# Exploring a minibinder's interface with a Streptomyces regulator

The target is a metal-sensitive transcriptional regulator from an unclassified Streptomyces, possibly a single domain of it.

Target sequence: MAGYPDRKEDVRRALRQIEAQVRGVQRMVAEDVARVDVLARMSAVGSALQSCAVTLLDAHLDSCVTEAIAEGGEAAKARVGEATLAIARLIRT

Starting minibinder: MTDDDRERRRLQDAFLDLFERAIIFLVEGKFDEDEIEEVLESLEEALREVRAIYRLGPNFTTRLIITALRFLIRAVRDALARRRR

Computed backbone of the complex, before any changes:
């Protein structure tokens, strides 16, 4: 199973594509492109960002579990705690 | 606080408890095959419930919970497969 280091380049590539899309939206606004078309592009960018975040979370969890298994003991408990707190922060705010 | 807010927090707390217990289970690795199957069944039921909620009102928080549950199910299934070899 691929860990975060392997998934990092996929995430960076997706973020570069999202950046280009945001720059495109900026140009559409500056050129007075129809607002409904701007909104549609913004919605697509938002969806792309959410998909990127899902990929990052999956990779993060995989790294946390893999590292916890390798470290064992109190270090493993700390890794589990970090993962649990991160998820709690994301779903409760 | 509304009844919807209270129920949502109870569901979030139940998910977080299941999530933490499942990760501890995976990390410690001191469990027999029956215990692994029970954890897997609990995770699969939780995923079905959250997907039903997601269909009624898609939002990013629910998508993150689904992602975490799918990850845990995958990891537990791998552990079960290794023990059955």
């Amino acid at each position: 199973m691929a860990g975060y280091p392997d998934r990092k380049e996929d995430v960076r590539r997706a973020l570069r594509q999202i950046e280009a899309q945001v720059r495109g939206v900026q140009r559409m606004v500056a050129e007075d492109v129809a607002r409904v078309d701007v909104l549609a592009r913004m919605s697509a960018v938002g969806s792309a960002l959410q998909s990127c975040a899902v990929t990052l979370l999956d990779a993060h969890l995989d790294s946390c579990v893999t590292e916890a298994i390798a470290e064992g003991g109190e270090a493993a408990k700390a890794r589990v705690g970090e993962a649990t707190l991160a998820i709690a922060r994301l779903i409760r705010t | 606080m509304t009844d919807d807010d209270r129920e949502r927090r109870r569901l979030q707390d139940a998910f977080l408890d299941l999530f933490e217990r499942a990760i501890i289970f995976l990390v410690e690795g001191k469990f027999d095959e029956d215990e692994i199957e029970e954890v897997l069944e609990s995770l699969e039921e939780a995923l079905r419930e959250v997907r039903a909620i997601y269909r009624l009102g898609p939002n990013f928080t629910t998508r993150l919970i689904i992602t975490a549950l799918r990850f845990l199910i995958r990891a537990v299934r791998d552990a079960l497969a290794r023990r059955r070899r």

Every binding outcome here comes from a computed assessment of a predicted structure, and neither is measured.

## The helix 1 and helix 3 contact faces

The first mutant is F60W, in binder helix 3, where Phe60 rests against the target's Gln50 and Ala53. Computed binding holds about steady, so the starting design remains the parent, the design on which the next mutant is built. Trp60 keeps both contacts and reaches target Val54, but binder Leu64 loses target Leu57. The gain and loss may cancel.

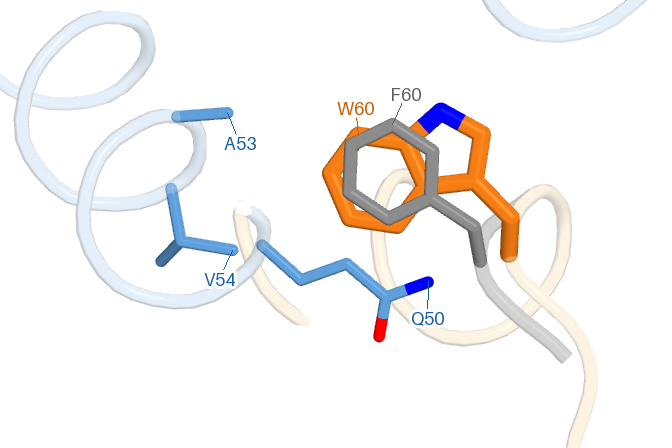
F60W, with the old side chain in gray, the new one in orange, and target Gln50, Ala53 and Val54 in blue. Throughout, dashed lines are the polar contacts of just the one model drawn; a bond that most other predictions lack is treated as absent in the text.

D13W+L64I+D78L changes binder Asp13, which forms a salt bridge with target Arg92; Leu64, which touches target Leu57 and Leu90; and Asp78, which has no consistent partner. Computed binding goes down, and the parent stays. The complex cannot be modelled reliably. Removing the charge pair or placing a β-branched residue in the helix could each contribute.

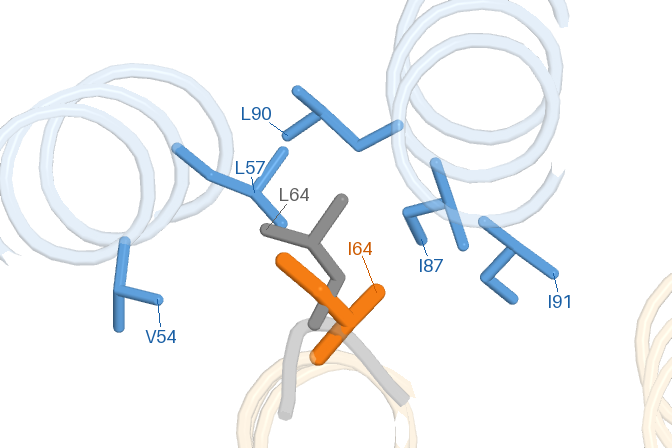
L64I among target Val54, Leu57, Ile87, Leu90 and Ile91.

D13E+F19Y+E20Y+R63L alters the same salt bridge and three other binder positions. Phe19 lies against target Leu61, Ala83, Thr84 and Ile87, Glu20 meets target Thr84, and Arg63 hydrogen-bonds to target Ser51 while touching Val54. Computed binding goes down, and the set is dropped. Tyr20 adds target Val80 and binder Glu28 pairs with target Lys77, but the contacts with target Arg92, Ser51 and Ala83 disappear, as does binder Gln12's hydrogen bond. These mostly polar losses may outweigh the gains.

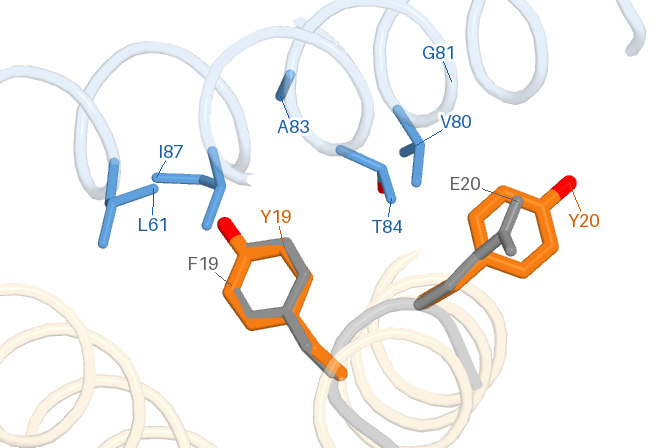
F19Y and E20Y beside target Leu61, Val80, Thr84 and Ile87.

In D17R+E20H+I53L+A79L, only Glu20 starts with a target contact, at Thr84. Computed binding goes up, and all four substitutions enter the parent. His20 hydrogen-bonds to target Thr84, while the other three still have no steady partner. An imidazole is a plausible match for a threonine hydroxyl, but the others could help through the binder's fold or charge, so no single substitution earns the credit.

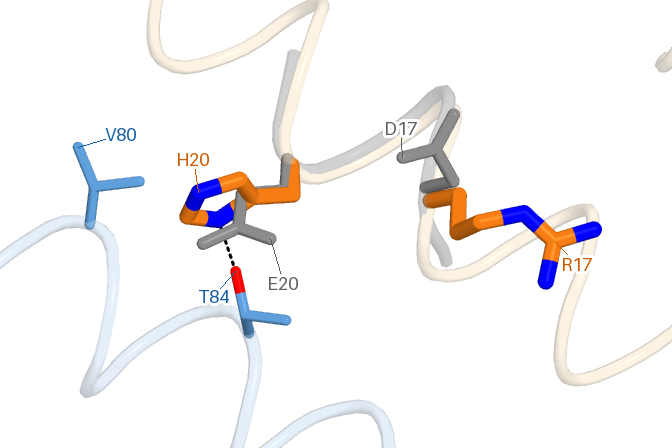
E20H and D17R, shown with target Val80 and Thr84.

## Around target Ile91 and the supporting scaffold

Q12E replaces a glutamine that leans on target Ile91 and hydrogen-bonds to its backbone. Computed binding is essentially unchanged, and the parent keeps Gln12. Glu12 still touches target Ile91 but exchanges the hydrogen bond for a salt bridge with target Arg92. A carboxylate cannot donate a hydrogen bond as an amide can, and the charge pair apparently just compensates.

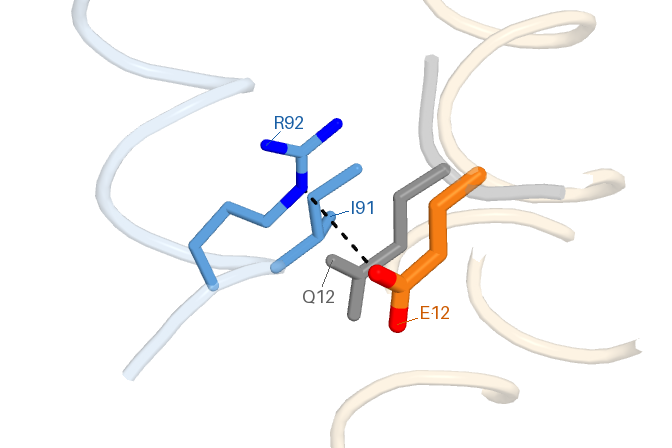
Q12E next to target Ile91 and Arg92.

L16F+I23T+F71Q+A75M spans both contact helices. Binder Leu16 sits against target Ile87, Ala88 and Ile91, Ile23 against target Val80, and Phe71 against target Leu61, Asp62 and Val65; binder Ala75 has no regular contact. Computed binding goes down sharply, and the mutant is discarded. No dependable binding mode emerges, perhaps because two nonpolar contacts turn polar while another grows bulkier.

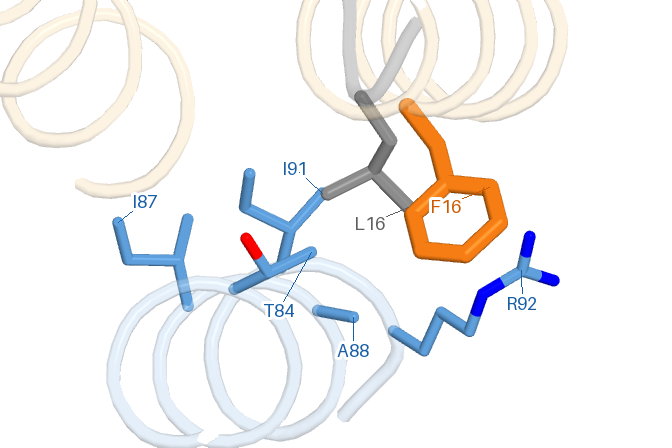
L16F with target Thr84, Ile87, Ala88, Ile91 and Arg92.

L16I+F60Y+R63G reshapes that same leucine, along with the binder residues covering target Gln50, Ser51, Ala53 and Val54. Computed binding goes far down, leaving the parent in place. The binder's placement is too uncertain to assign contacts. Glycine removes the side chain that bonds to target Ser51 and may loosen helix 3, though the other substitutions could matter too.

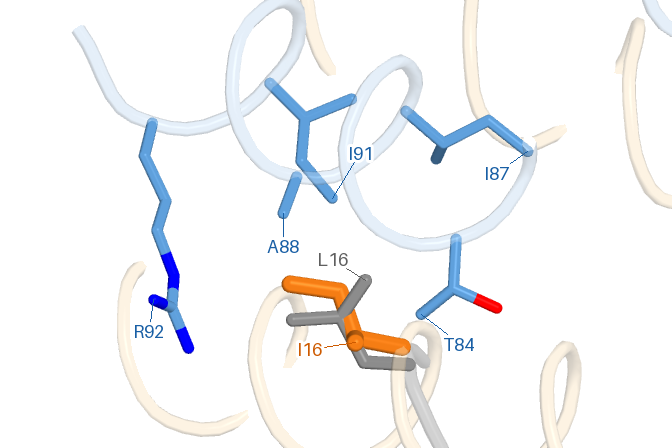
L16I facing target Ile87, Ala88 and Ile91.

D3P+L11F+F31Y changes two helix 1 residues and a loop residue, none in steady contact with the target. Computed binding goes up, making this the new parent. The new side chains also lack steady contacts. Elsewhere, binder Leu26 reaches target Val65, and binder Arg9 approaches the like-charged target Arg92. The contacts do not clearly explain the gain; a subtle adjustment of helix 1 is possible.

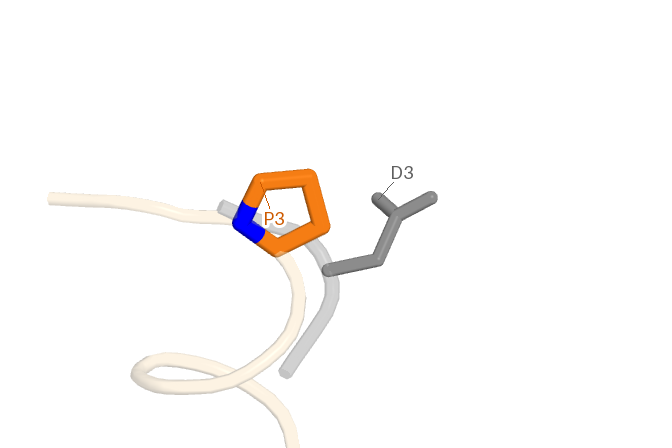
D3P, with no target residue near enough to draw.

## The aromatic center and its neighbors

F71T removes the binder ring lying across target Leu61, Asp62 and Val65. This sends computed binding steeply down, and Phe71 is retained. Thr71 hydrogen-bonds to target Asp58 but no longer reaches Val65. Although the far end of helix 1 gains contacts, binder Phe15 loses target Ile87 and binder Phe19 loses target Leu61. The large ring probably helps seat both helices, a role that a new hydrogen bond does not fill.

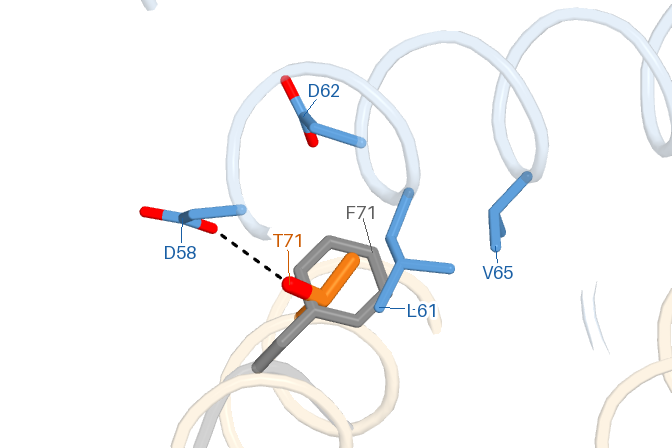
F71T against target Asp58, Leu61, Asp62 and Val65.

Q12F+D13E+L26W changes the binder's partners for target Ile91, Arg92 and Val65, respectively. Computed binding goes down by a wide margin, and none is kept. The predicted arrangement is unreliable. Phenylalanine cannot make glutamine's side-chain hydrogen bond, and tryptophan may crowd the interface, but their effects cannot be separated from that of the longer acid.

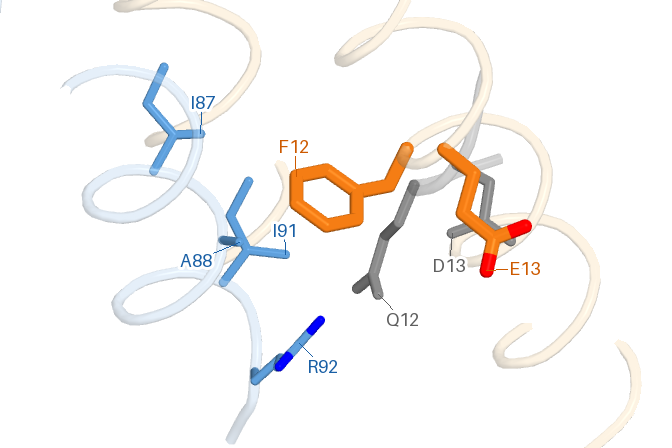
Q12F and D13E near target Ile87, Ala88, Ile91 and Arg92.

F15M puts a flexible chain in place of a ring touching target Ile87 and Ile91. Computed binding goes down heavily, so Phe15 stays. Met15 finds no lasting contact, and binder Phe19 loses target Leu61 and Thr84. Hydrophobicity alone seems insufficient here: the rigid ring may both cover the two isoleucines and brace its neighbor one helical turn away.

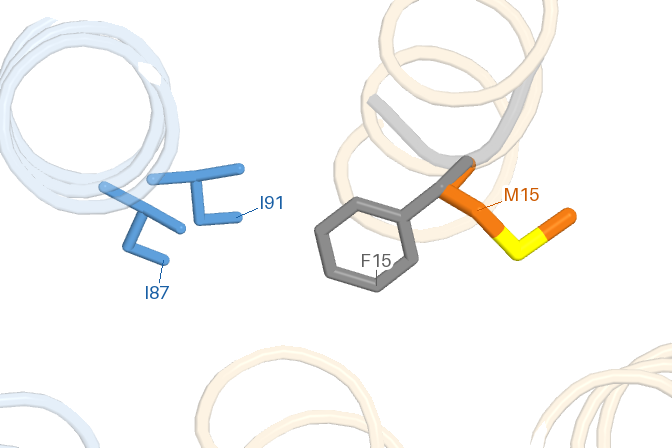
F15M beside target Ile87 and Ile91.

F19Y adds a hydroxyl to a ring that, in this parent, contacts target Leu61, Thr84 and Ile87. Computed binding goes down a long way, and the substitution is rejected. Tyr19 keeps all those partners, although binder Leu26 loses target Val65. The contacts hardly explain so large an effect. One possibility is the cost of burying a hydroxyl without a hydrogen-bond partner.

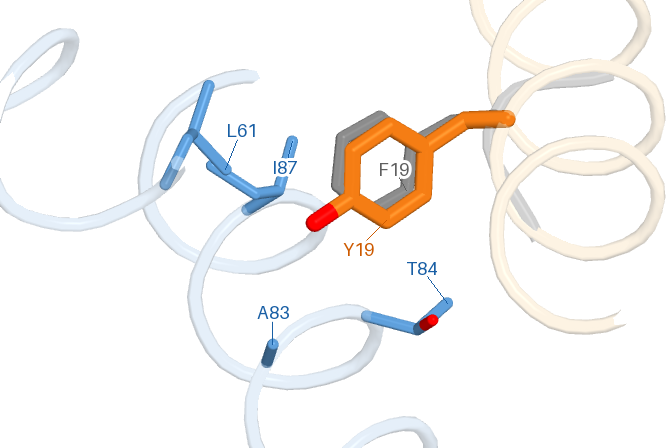
F19Y among target Leu61, Ala83, Thr84 and Ile87.

F71V places a small nonpolar residue where the ring spans target Leu61, Asp62 and Val65. Computed binding goes sharply down, and the parent is unchanged. Val71 reaches only target Leu61, and helix 1 contacts shift much as they do with threonine. Since polar and nonpolar replacements both suffer, the likely problem is their shared small, β-branched shape.

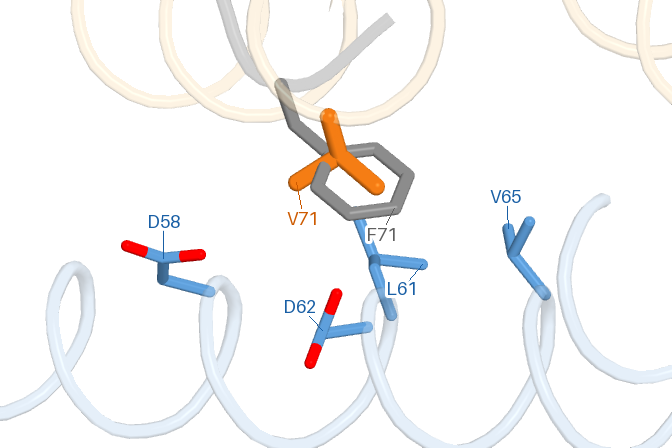
F71V with target Asp58, Leu61, Asp62 and Val65.

## Along helix 3

F15H+F60H+L64F+I65V alters the binder rings on target Ile87 and Ile91 and on target Gln50 and Ala53, plus Leu64 on target Leu57 and Leu90 and Ile65 on target Ile91. Computed binding goes down greatly, and the set is left behind. His15 disengages, His60 moves to target Thr93, Phe64 adds target Ala53 and Val54, and Val65 keeps its partner. Binder Phe19 loses the same contacts as with F15M, suggesting that losing Phe15 is part of the cost.

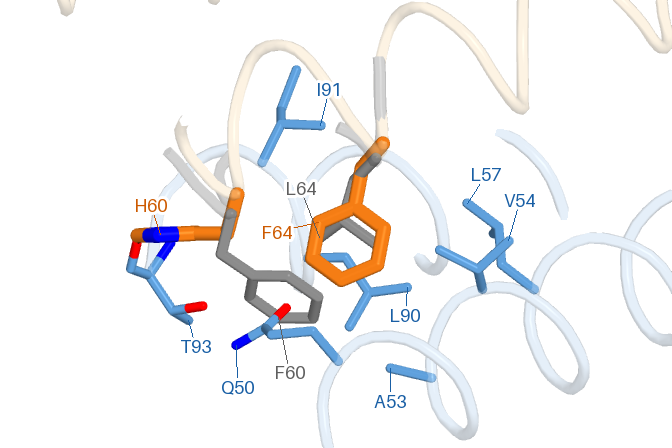
L64F and F60H with target Gln50, Ala53, Val54, Leu57, Leu90 and Thr93.

Q12E+T61N+R63S+R74K involves binder Gln12 and Thr61, both on target Ile91; Arg63, on target Ser51 and Val54; and Arg74, salt-bridged to target Asp58. Computed binding goes far down, so the parent stands. No trustworthy complex is predicted. Q12E alone is neutral in an earlier parent, which tentatively points to the helix 3 substitutions, where serine and lysine lack arginine's reach.

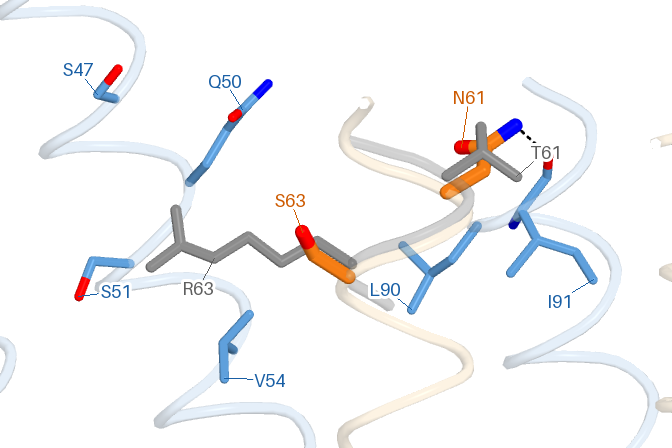
R63S and T61N near target Gln50, Ser51, Val54 and Ile91.

D13N+F71H+R74I replaces the binder's salt-bridge partners for target Arg92 and Asp58, together with the ring over target Leu61. Down goes computed binding, by a large amount, and nothing carries forward. The model offers no secure placement. Losing both charge pairs while making the ring smaller and more polar is a plausible cause.

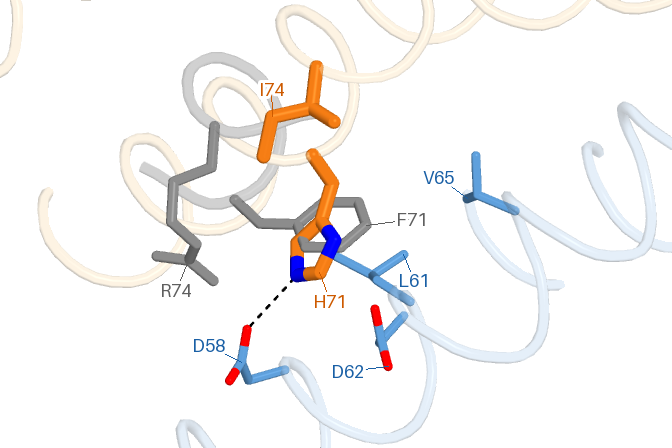
F71H and R74I opposite target Asp58, Leu61, Asp62 and Val65.

## Along helix 1

V27S changes a binder valine that now touches target Ala68 and Val80. Computed binding goes down steeply, and Val27 remains. This single substitution leaves the docking uncertain. Serine is smaller and polar, so it probably cannot hold this end of the helix against those nonpolar side chains.

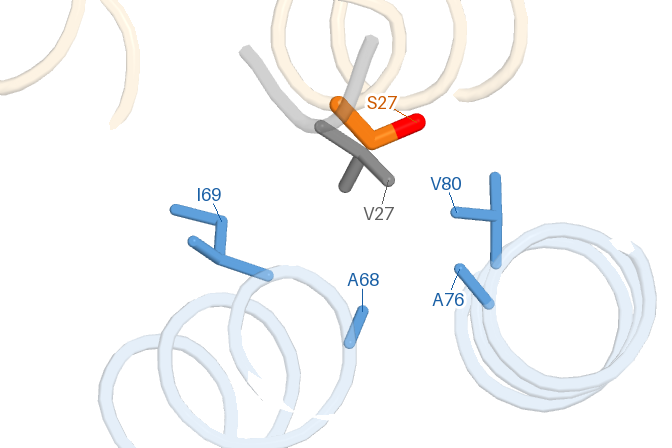
V27S, overlaid on the parent's pose, with target Ala68, Ile69, Ala76 and Val80.

R9A+F15Q+F19T removes the binder arginine near target Arg92 and the two rings that share target Ile87. Computed binding goes down drastically, and the mutant is set aside. Its contacts cannot be read with confidence. Any relief of charge repulsion is probably overwhelmed by losing the rings, each already sensitive to substitution on its own.

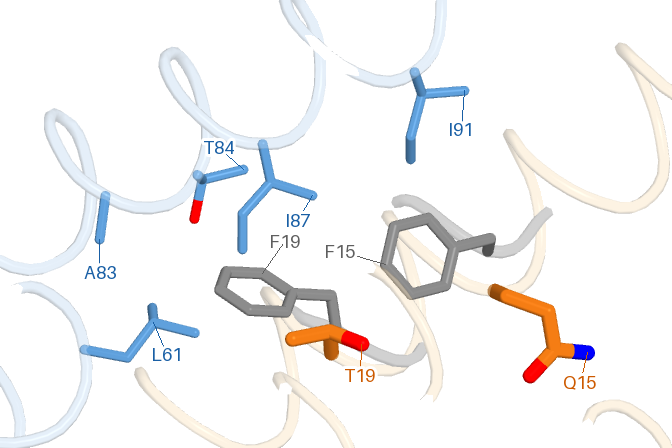
F19T and F15Q with target Leu61, Ala83, Thr84, Ile87 and Ile91.

I23M exchanges an isoleucine that touches target Val80 for an unbranched side chain. Computed binding goes up, and the substitution is adopted. Met23 spans target Val65 and Val80. Nearby, binder His20 gains target Val80, Ile24 gains target Lys77, and Val27 gains target Ile69. Methionine's length and flexibility likely let it settle between the target's helices and draw its neighbors closer.

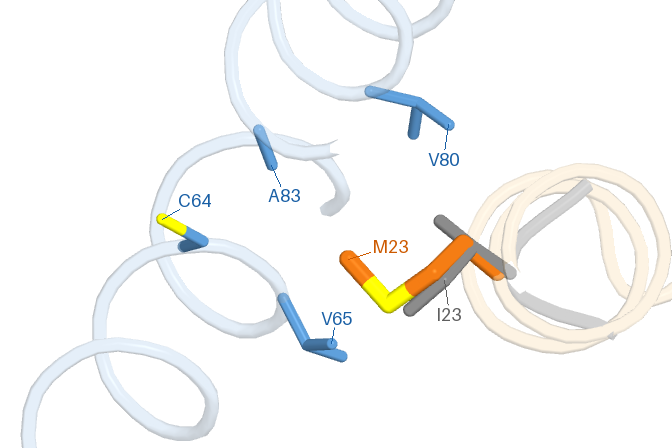
I23M among target Cys64, Val65, Val80 and Ala83.

## The whole interface

The best design carries D3P+L11F+D17R+E20H+I23M+F31Y+I53L+A79L. Its computed binding is far above that of the starting design, and its interface is predicted with confidence.

Final sequence: MTPDDRERRRFQDAFLRLFHRAMIFLVEGKYDEDEIEEVLESLEEALREVRALYRLGPNFTTRLIITALRFLIRAVRDLLARRRR

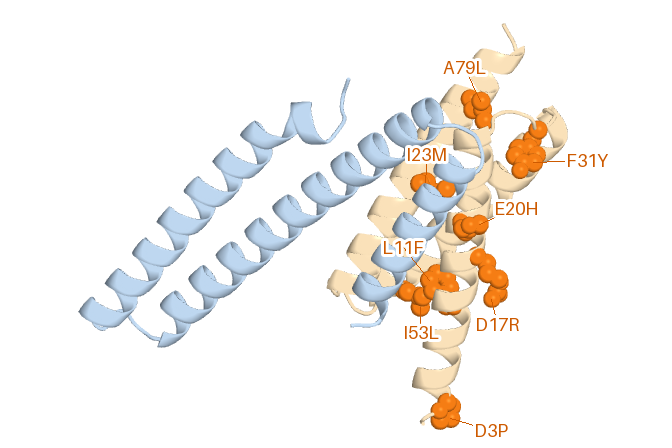
The final complex, with the target in pale blue, the binder in pale orange, and side chains that differ from the start as orange spheres.

The predictions favor a binder that covers the target's nonpolar surface at Leu61, Val65, Val80, Ile87 and Ile91. Single substitutions give the clearest guidance: phenylalanine at binder positions 15, 19 and 71, a long, flexible methionine at 23, and a nonpolar valine at 27. Binder Leu16 and Leu64 also appear worth keeping, although they change only in combinations.

Around this core, the favored design keeps binder Asp13 paired with target Arg92, Arg74 with target Asp58, and Arg63 with target Ser51, and places His20 by target Thr84. That evidence also comes from combined substitutions. There is some freedom at binder position 12, which accepts glutamine or glutamate, and at 60, which accepts phenylalanine or tryptophan.

The predictions disfavor shrinking the central rings, adding a hydroxyl at position 19, making position 27 small and polar, or removing several polar partners together. Extra contacts at the edges do not appear to make up for a disturbed aromatic center.